Antibody variants against a UPF0033 domain-containing protein

The target was a UPF0033 domain-containing protein from Pseudomonadota, or possibly one domain of it: MKIEINAEGLKCPEPIMLLHKAVRESQDGDLIELTATDKSTERDVEKFCNFLGHKLLEKKKSSKVLYFLVQKKVKNII

The starting binder was an antibody Fv: VH: EVQLVQSGAEVKKPGASVKVSCKASGYTSAINLYHWVRQAPGQGLEWIGGIITVFGEPKYRRKFQGRVTMTADTSTSTVYMELSSLRSEDTAVYYCTREDDESIVAGIAYWGQGTLVTVSS VL: DVQVTQSPSSLSASVGDRVTITCRSSQSVNVLFGLSLLSWYLHKPGKAPQLLIYGASTRASGVPDRFSGSGSGTDFTLTISSLQPEDFATYYCLQDDGGLLTFGQGTKVEIK

The predicted pose of the binder on its target:
């Protein structure tokens, strides 16, 4: 499933808080798209994904908009 | 500019708990990533766990799960580590640390002064 | 759990010597945005550890050119090209596995 978050115009920490909420409410392996304009969002998303173990699949920058594609981690299931 | 100031040394008996505080000054943000690291006498550095303050979702080294609790109070820029069911092997200097705010790869840029916790009968 | 082993555990050296310390991880070290999640620290008694190298090979601000890092995958190296009196310390590598951090056991560099 793919979830879309538009955080354009929102300031730190709101974009990362929206991403965190979406990930908590999603299923393992779900895709979350985040768009934002606050430049600190890049650092925040990267730190979030690394520390919590989610995958940052894409990062794109246009003139004023940042785009992120995040995949919620899939716990190791044998 | 960024400083991490930890609470003072503690002496505890086996079976007790200890709670160490770490107050940050200088630049702070809602998503600072803190780690707790200890060094027992004659031993190397050992990572205990970490927390992103605004999320309140700690991660712990497996050997400490069930005995450690990390919390944060963003209003006072303070993070805490509580270690319970203390044993003599827990005698160590406990460091509060924080990753660099600008770098995305884990470099622990800021270290507190350390807190000696002594567990003796 | 990831295991990280440094070699040697200790060494004796003279000022001016070239010192090489290795760090081996039990699994391939994660790469994030082109950078290996491995860092090196210097630790002297009575002081907090100091970051030397991050991303396997990038010197932290203020770290002298004599310190360099290299490696990828499971094998990493810290090199001190010409040991100085202030470099006698214990050195640690640190590996980050999805937010779970693991230190090597340390390498003590002593004056001969």
């Amino acid at each position: 499933m793919k979830i879309e978050i538009n955080a354009e115009g929102l300031k730190c920490p709101e974009p990362i808080m929206l991403l965190h909420k979406a990930v908590r409410e999603s299923q393992d392996g779900d895709l979350i798209e985040l768009t934002a304009t606050d430049k600190s969002t890049e650092r925040d998303v990267e730190k979030f994904c690394n520390f919590l173990g989610h995958k940052l699949l894409e990062k794109k920058k246009s003139s004023k908009v940042l785009y992120f594609l995040v995949q919620k981690k899939v716990k190791n299931i044998i | 500019e960024v400083q991490l100031v930890q609470s003072g040394a503690e002496v505890k008996k086996p079976g007790a708990s200890v709670k160490v505080s770490c107050k940050a000054s200088g630049y702070t943000s809602a998503i600072n990533l803190y780690h707790w690291v200890r060094q027992a006498p004659g031993q190397g550095l050992e990572w205990i766990g970490g927390i992103i303050t605004v999320f309140g979702e700690p991660k712990y080294r497996r050997k400490f799960q069930g005995r450690v609790t990390m919390t944060a109070d963003t209003s006072t820029s303070t993070v805490y580590m509580e270690l319970s069911s203390l044993r003599s092997e827990d005698t160590a200097v406990y460091y509060c640390t924080r990753e660099d705010d600008e770098s995305i790869v884990a470099g622990i840029a800021y270290w507190g002064q350390g807190t000696l916790v002594t567990v003796s009968s | 759990d990831v295991q990280v082993t440094q070699s040697p555990s200790s060494l004796s050296a003279s000022v001016g010597d070239r010192v090489t310390i290795t760090c081996r991880s039990s699994q391939s070290v994660n790469v994030l945005f082109g950078l290996s999640l491995l860092s090196w620290y210097l630790h002297k008694p009575g002081k907090a550890p100091q970051l030397l190298i991050y991303g396997a090979s990038t010197r932290a601000s203020g770290v002298p050119d004599r310190f360099s890092g290299s490696g990828s995958g499971t094998d990493f190296t810290l090199t001190i090209s010409s040991l100085q009196p202030e470099d006698f310390a214990t050195y640690y590598c640190l590996q980050d596995d999805g937010g779970l951090l693991t230190f090597g056991q340390g390498t003590k560099v002593e004056i001969k």

The site was mostly helical. On the target, Pro13, Ile16, Met17, Phe48 and Phe51 offered nonpolar surface, alongside the polar His20, Arg43, Asp44, Glu46, Lys47 and Asn50. Antibody residues carry H: for the heavy chain or L: for the light, target residues have no prefix, and numbering runs sequentially along each chain. Every structure and binding effect was computed, not measured. Each variant was built on the best design so far, called the parent, and replaced it only if it ranked higher.

1. For H:glutamate 57 to tyrosine with L:glycine 98 to asparagine, the predicted outcome was no change in target engagement. H:Glu57, in CDR-H2, had hydrogen-bonded to His20, whereas the tyrosine rested against it. In CDR-L3, L:Asn98 settled onto Gly53, which the glycine had only grazed. Added packing may have offset the lost bond.

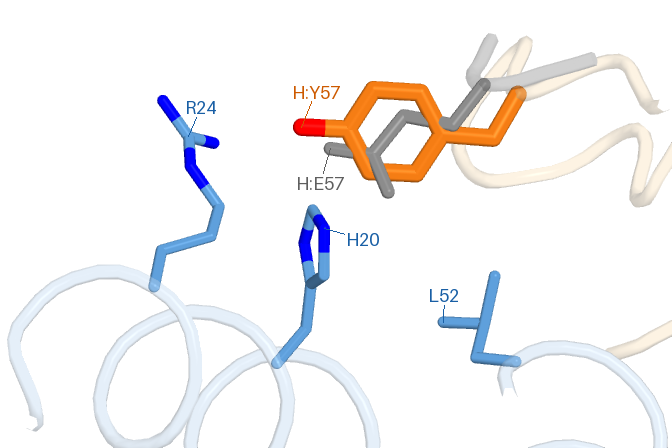
H:glutamate 57 to tyrosine, with the old side chain gray, the new one orange, and target residues His20, Arg24 and Leu52 blue. The close-ups each come from a single predicted structure, whose polar contacts are dashed; the text follows the consensus of the predictions, so the two can differ.

2. H:isoleucine 51 to tryptophan with H:isoleucine 104 to lysine sent predicted binding far below the parent's. H:Ile51, in CDR-H2, had brushed Phe51, and H:Ile104, in CDR-H3, had lain against Glu46. The variant could not be placed reliably on the target. The bulky tryptophan might have distorted its loop, but either substitution could have been responsible.

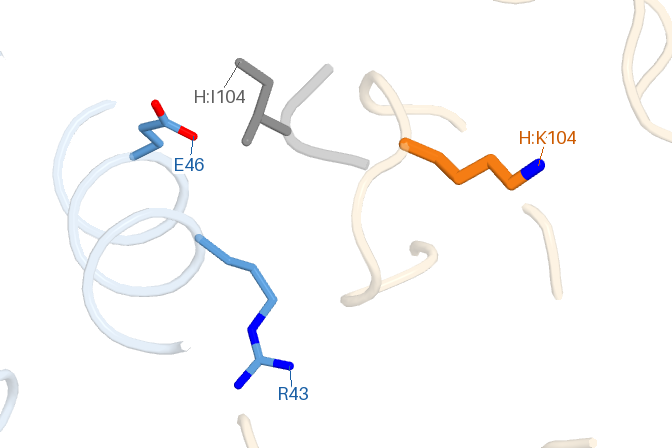
H:isoleucine 104 to lysine, overlaid on the parent's pose, with Arg43 and Glu46.

3. With H:serine 103 to asparagine and L:glycine 99 to serine, modelled binding resembled the parent's. Neither residue at H:103, in CDR-H3, held a lasting contact. L:Ser99 gave up the glycine's backbone hydrogen bond to Asn50, but L:Asn30 gained a bond to that same residue, perhaps in compensation.

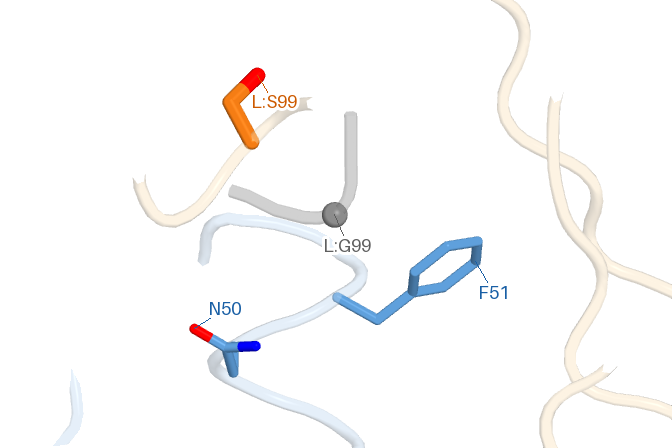
L:glycine 99 to serine, beside Asn50 and Phe51.

4. For H:phenylalanine 55 to tyrosine with H:glutamate 57 to tyrosine, the computed outcome was a loss of engagement. H:Phe55, in CDR-H2, had nestled among Ile16, Met17, His20 and Phe48, while H:Glu57 bonded to His20. No dependable pose emerged for the variant. Since H:Tyr57 had been tolerated in variant 1, suspicion fell on H:Tyr55, whose hydroxyl would be costly to bury in such greasy surroundings.

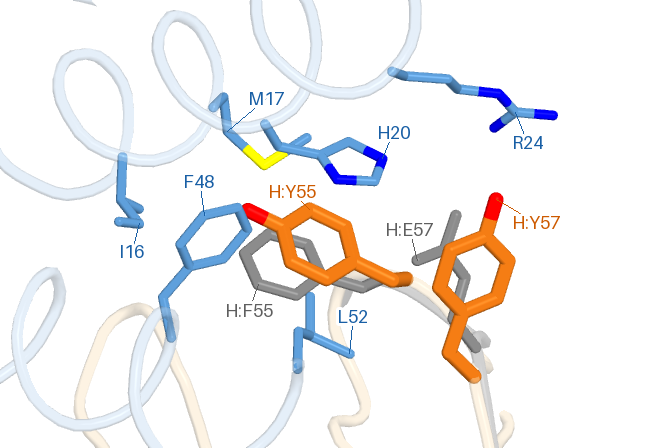
H:phenylalanine 55 and H:glutamate 57, each to tyrosine, with Ile16, Met17, His20 and Phe48.

5. L:leucine 37 to serine with L:aspartate 96 to tyrosine left predicted binding flat against the parent. The serine, in CDR-L1, lost a faint touch on Asn50, and the tyrosine, in CDR-L3, replaced a hydrogen bond to Asn50 with packing. H:Ile31 also reached Lys47. The aspartate's bond therefore seemed replaceable.

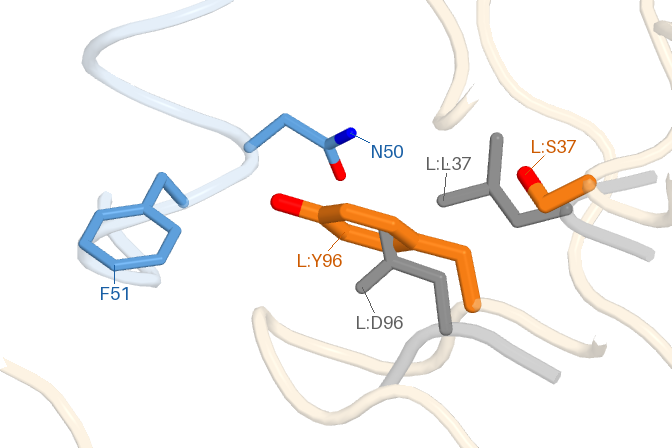
L:aspartate 96 to tyrosine and L:leucine 37 to serine, with Asn50 and Phe51.

6. With H:glutamate 102 to arginine, expected binding was much like the parent's. Both residues only skimmed Arg43 from CDR-H3, and H:Ile31 again picked up Lys47. Reversing a charge near an arginine could have mattered, but this side chain was probably too loosely engaged.

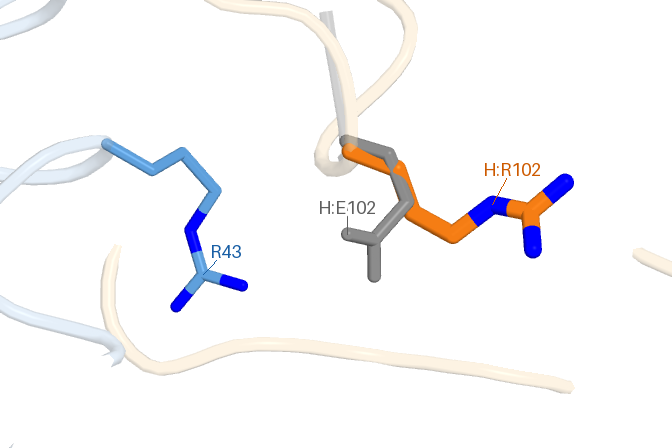
H:glutamate 102 to arginine, near Arg43.

7. The predicted outcome of H:isoleucine 31 to arginine with L:leucine 37 to threonine was no change in engagement. H:Ile31, in CDR-H1, had sat against Ile16 and Asp44. The arginine left Ile16, met Cys12 and Pro13, and formed a salt bridge with Asp44, but came close to the positive Arg43. L:Thr37 had no stable contact. Elsewhere, H:Glu99 paired with Lys47 and H:Ile104 slipped off Glu46, so gains and costs plausibly cancelled.

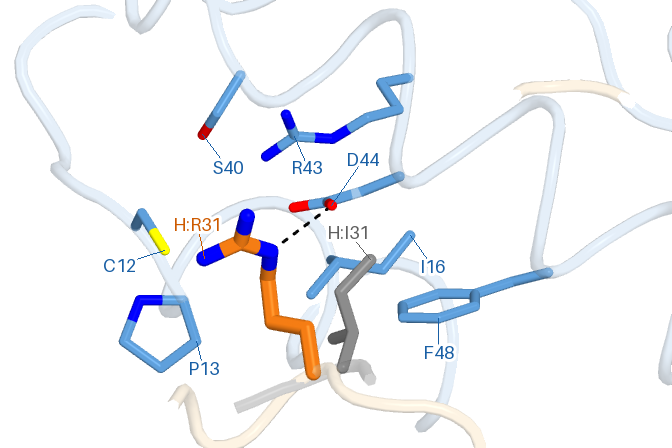
H:isoleucine 31 to arginine, among Cys12, Pro13, Ile16, Arg43 and Asp44.

8. H:isoleucine 31 to phenylalanine with L:phenylalanine 33 to arginine raised predicted binding above the parent's. H:Phe31 kept Ile16 and Asp44 and extended to Lys47 and Phe48. In CDR-L1, L:Phe33 had leaned on Glu46 and Leu56; the arginine instead formed salt bridges with Glu42 and Glu46, despite nearby Lys59. H:Val54 also gained Pro13. Fuller nonpolar packing and complementary charge were both plausible causes, and both substitutions were carried forward.

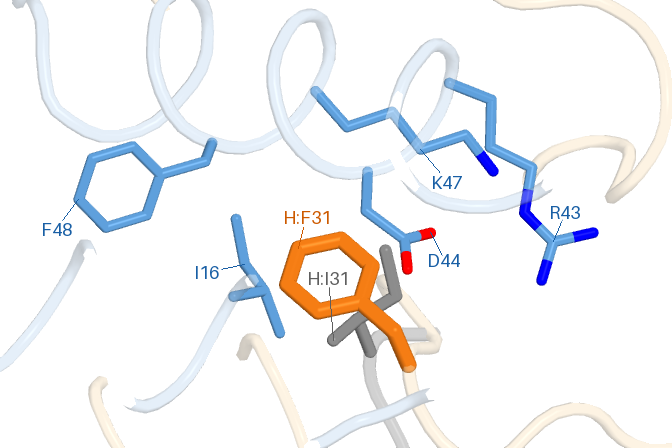
H:isoleucine 31 to phenylalanine, among Ile16, Asp44, Lys47 and Phe48.

9. With H:phenylalanine 55 to tryptophan and L:glycine 98 to tyrosine, modelled binding trailed the parent's. The tryptophan retained Ile16, Met17, His20 and Phe48 and added a hydrogen bond to His20. L:Tyr98 lay on Gly53, where the glycine had brushed Asn50 and Phe51. These contacts did not explain the loss, though either larger residue might have introduced strain.

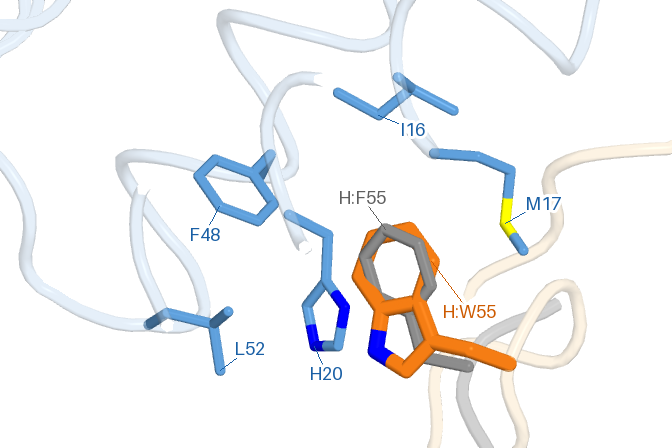
H:phenylalanine 55 to tryptophan, among Ile16, Met17, His20 and Phe48.

10. The computed outcome of H:leucine 33 to isoleucine was an improvement in engagement. This CDR-H1 residue pressed on Phe51 before and after, so the contacts offered no explanation. Isoleucine branches closer to the backbone, which may have fitted the ring better or steadied the loop. The variant became the parent.

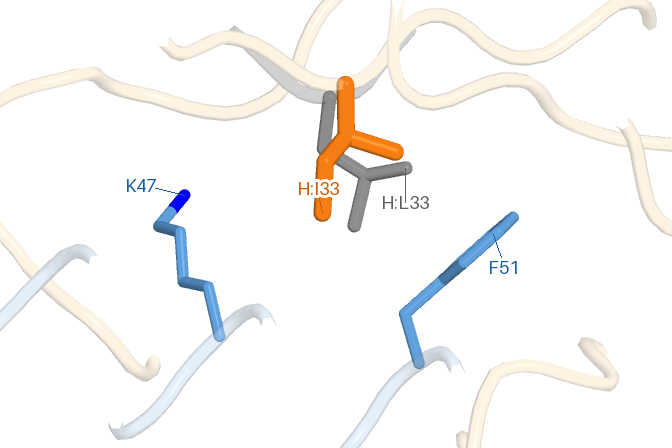
H:leucine 33 to isoleucine, beside Lys47 and Phe51.

11. H:aspartate 101 to tyrosine kept predicted binding level with the parent's. The aspartate, in CDR-H3, had bonded to Arg43 through its backbone. The tyrosine lay against Arg43 and hydrogen-bonded to Asp44, while H:Glu102 gained a salt bridge with Arg43. Polar contacts compete with water, which may be why they brought no net benefit.

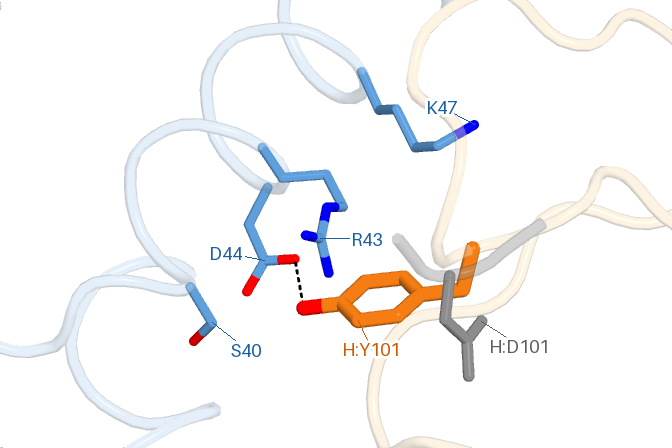
H:aspartate 101 to tyrosine, with Ser40, Arg43, Asp44 and Lys47.

12. With H:lysine 59 to serine and L:leucine 37 to threonine, expected binding fell short of the parent's. H:Lys59, in CDR-H2, had both packed against Phe51 and bonded to its backbone; the short serine kept only the packing. L:Thr37 lost a marginal contact with Asn50, which L:Leu32 now met. Because the threonine had been tolerated in variant 7, losing the lysine was the likelier cause.

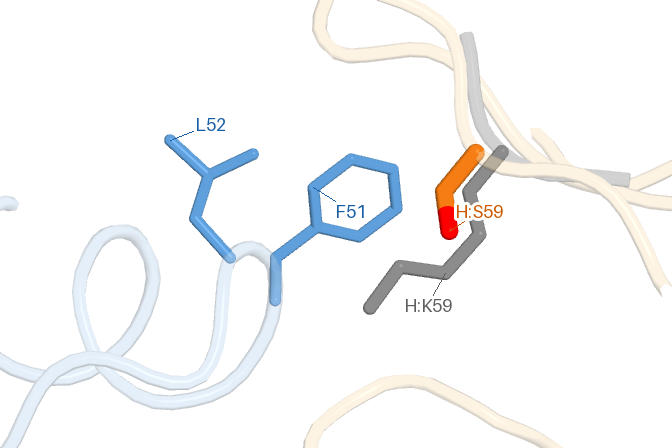
H:lysine 59 to serine, beside Phe51 and Leu52.

13. For H:isoleucine 104 to proline, the predicted outcome was better engagement. In this parent, the isoleucine only grazed Arg43, Glu46 and Lys47. Proline sat against Glu46, and L:Leu32 and L:Arg33 gained packing there too. Its compact, rigid ring may have shaped CDR-H3 for a closer approach. The proline was kept.

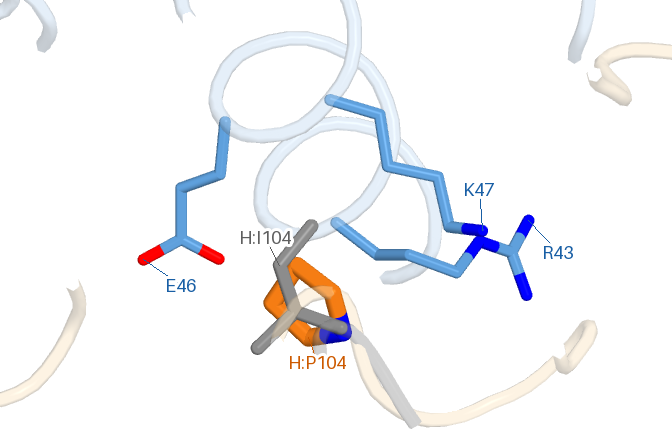
H:isoleucine 104 to proline, with Arg43, Glu46 and Lys47.

14. H:valine 54 to isoleucine with H:serine 103 to asparagine moved computed binding up from the parent's. Curiously, both positions loosened their own contacts. H:Val54, in CDR-H2, had rested on Pro13 and Met17, whereas isoleucine only skimmed them and Ile16, and H:Asn103 lost a faint touch on Lys47. However, H:Ser29 gained a hydrogen bond to Arg43, and H:Ile33 and H:Pro104 closed onto Lys47, suggesting that the interface had resettled. Both substitutions went forward, their effects unseparated.

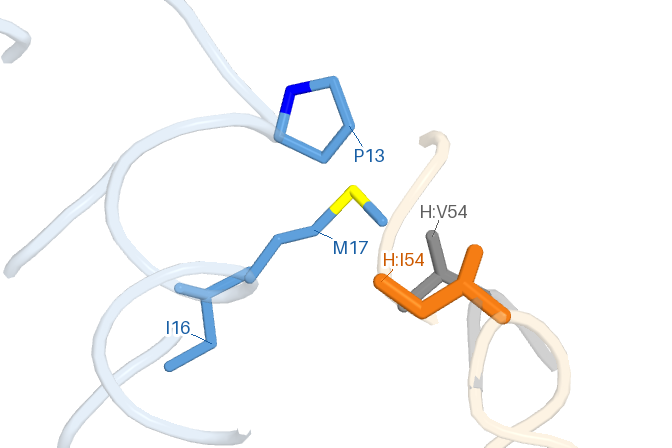
H:valine 54 to isoleucine, near Pro13, Ile16 and Met17.

15. With H:alanine 30 to leucine and H:lysine 59 to phenylalanine, modelled binding lagged far behind the parent's. H:Ala30, in CDR-H1, had fitted against Pro13, and H:Lys59 had bonded to the Phe51 backbone. The new pose was too uncertain to interpret. Phenylalanine's side chain could not have supplied that bond, echoing variant 12, and leucine may also have crowded Pro13.

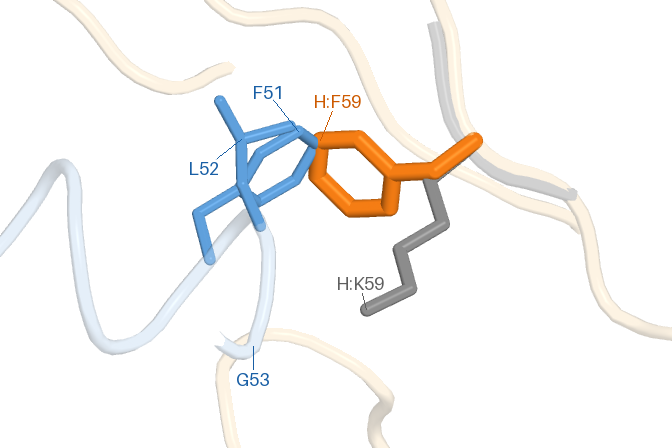
H:lysine 59 to phenylalanine, overlaid on the parent's pose, with Phe51, Leu52 and Gly53.

16. The predicted outcome of L:arginine 33 to glutamine with L:glycine 98 to asparagine was unchanged engagement. Glutamine stayed against Glu46, exchanging the salt bridge for a hydrogen bond and removing a positive charge near Lys59. L:Asn98 again met Gly53, and H:Pro104 gained Arg43. A neutral polar partner for Glu46 apparently sufficed, and the parent stayed in place.

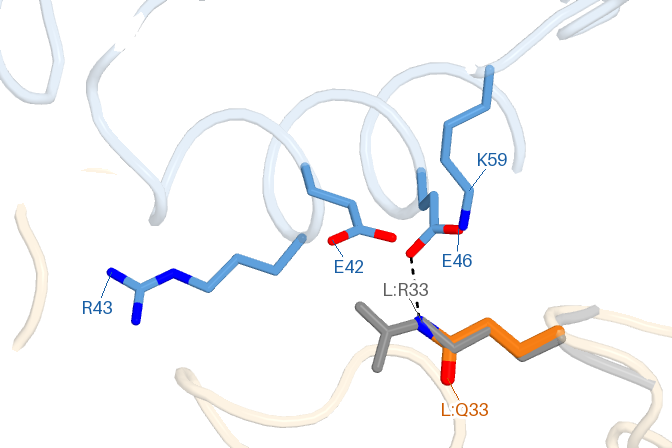
L:arginine 33 to glutamine, with Glu42, Arg43, Glu46 and Lys59.

17. H:isoleucine 54 to valine with L:arginine 33 to leucine brought predicted binding down from the parent's. Valine regained its hold on Pro13 and Met17. Leucine still touched Glu46 but could not pair with its charge, and L:Leu32 lost its contact there. Leaving that carboxylate without its polar partner was a plausible cost, although the return to valine may also have contributed.

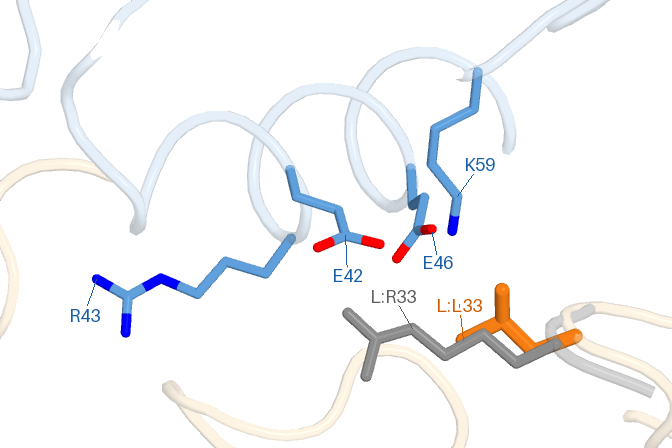
L:arginine 33 to leucine, with Glu42, Arg43, Glu46 and Lys59.

The best design overall was variant 14: VH: EVQLVQSGAEVKKPGASVKVSCKASGYTSAFNIYHWVRQAPGQGLEWIGGIITIFGEPKYRRKFQGRVTMTADTSTSTVYMELSSLRSEDTAVYYCTREDDENPVAGIAYWGQGTLVTVSS VL: DVQVTQSPSSLSASVGDRVTITCRSSQSVNVLRGLSLLSWYLHKPGKAPQLLIYGASTRASGVPDRFSGSGSGTDFTLTISSLQPEDFATYYCLQDDGGLLTFGQGTKVEIK

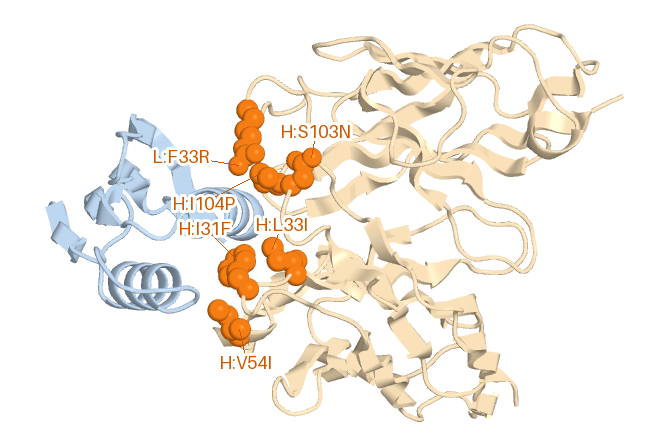
The whole final complex, with the target pale blue, the binder pale orange, and side chains that differ from the start as orange spheres.

This design carried H:Phe31, H:Ile33, H:Ile54, H:Asn103, H:Pro104 and L:Arg33. Its predicted binding ranked far above the start's, and its interface was modelled with confidence.

So what did this target want? On its nonpolar surface, the predictions favored phenylalanines at H:31 and H:55, both against Ile16 and Phe48, and isoleucine at H:33 against Lys47 and Phe51. Around Glu46, they favored proline at H:104 and a hydrogen-bond donor, arginine or glutamine, at L:33. They also favored keeping a small H:Ala30 beside Pro13 and a long donor, H:Lys59, at the Phe51 backbone. Only H:Ile33 and H:Pro104 showed their benefit alone; the other preferences, including H:Ile54 with H:Asn103, rested on paired substitutions.

The predictions were tolerant of the changes tried at H:101 and H:102, and of rearranged contacts around Asn50. With the same caution about pairs, they argued against tyrosine or tryptophan at H:55, serine or phenylalanine at H:59, leucine at H:30, a nonpolar side chain at L:33, and H:Trp51 combined with H:Lys104.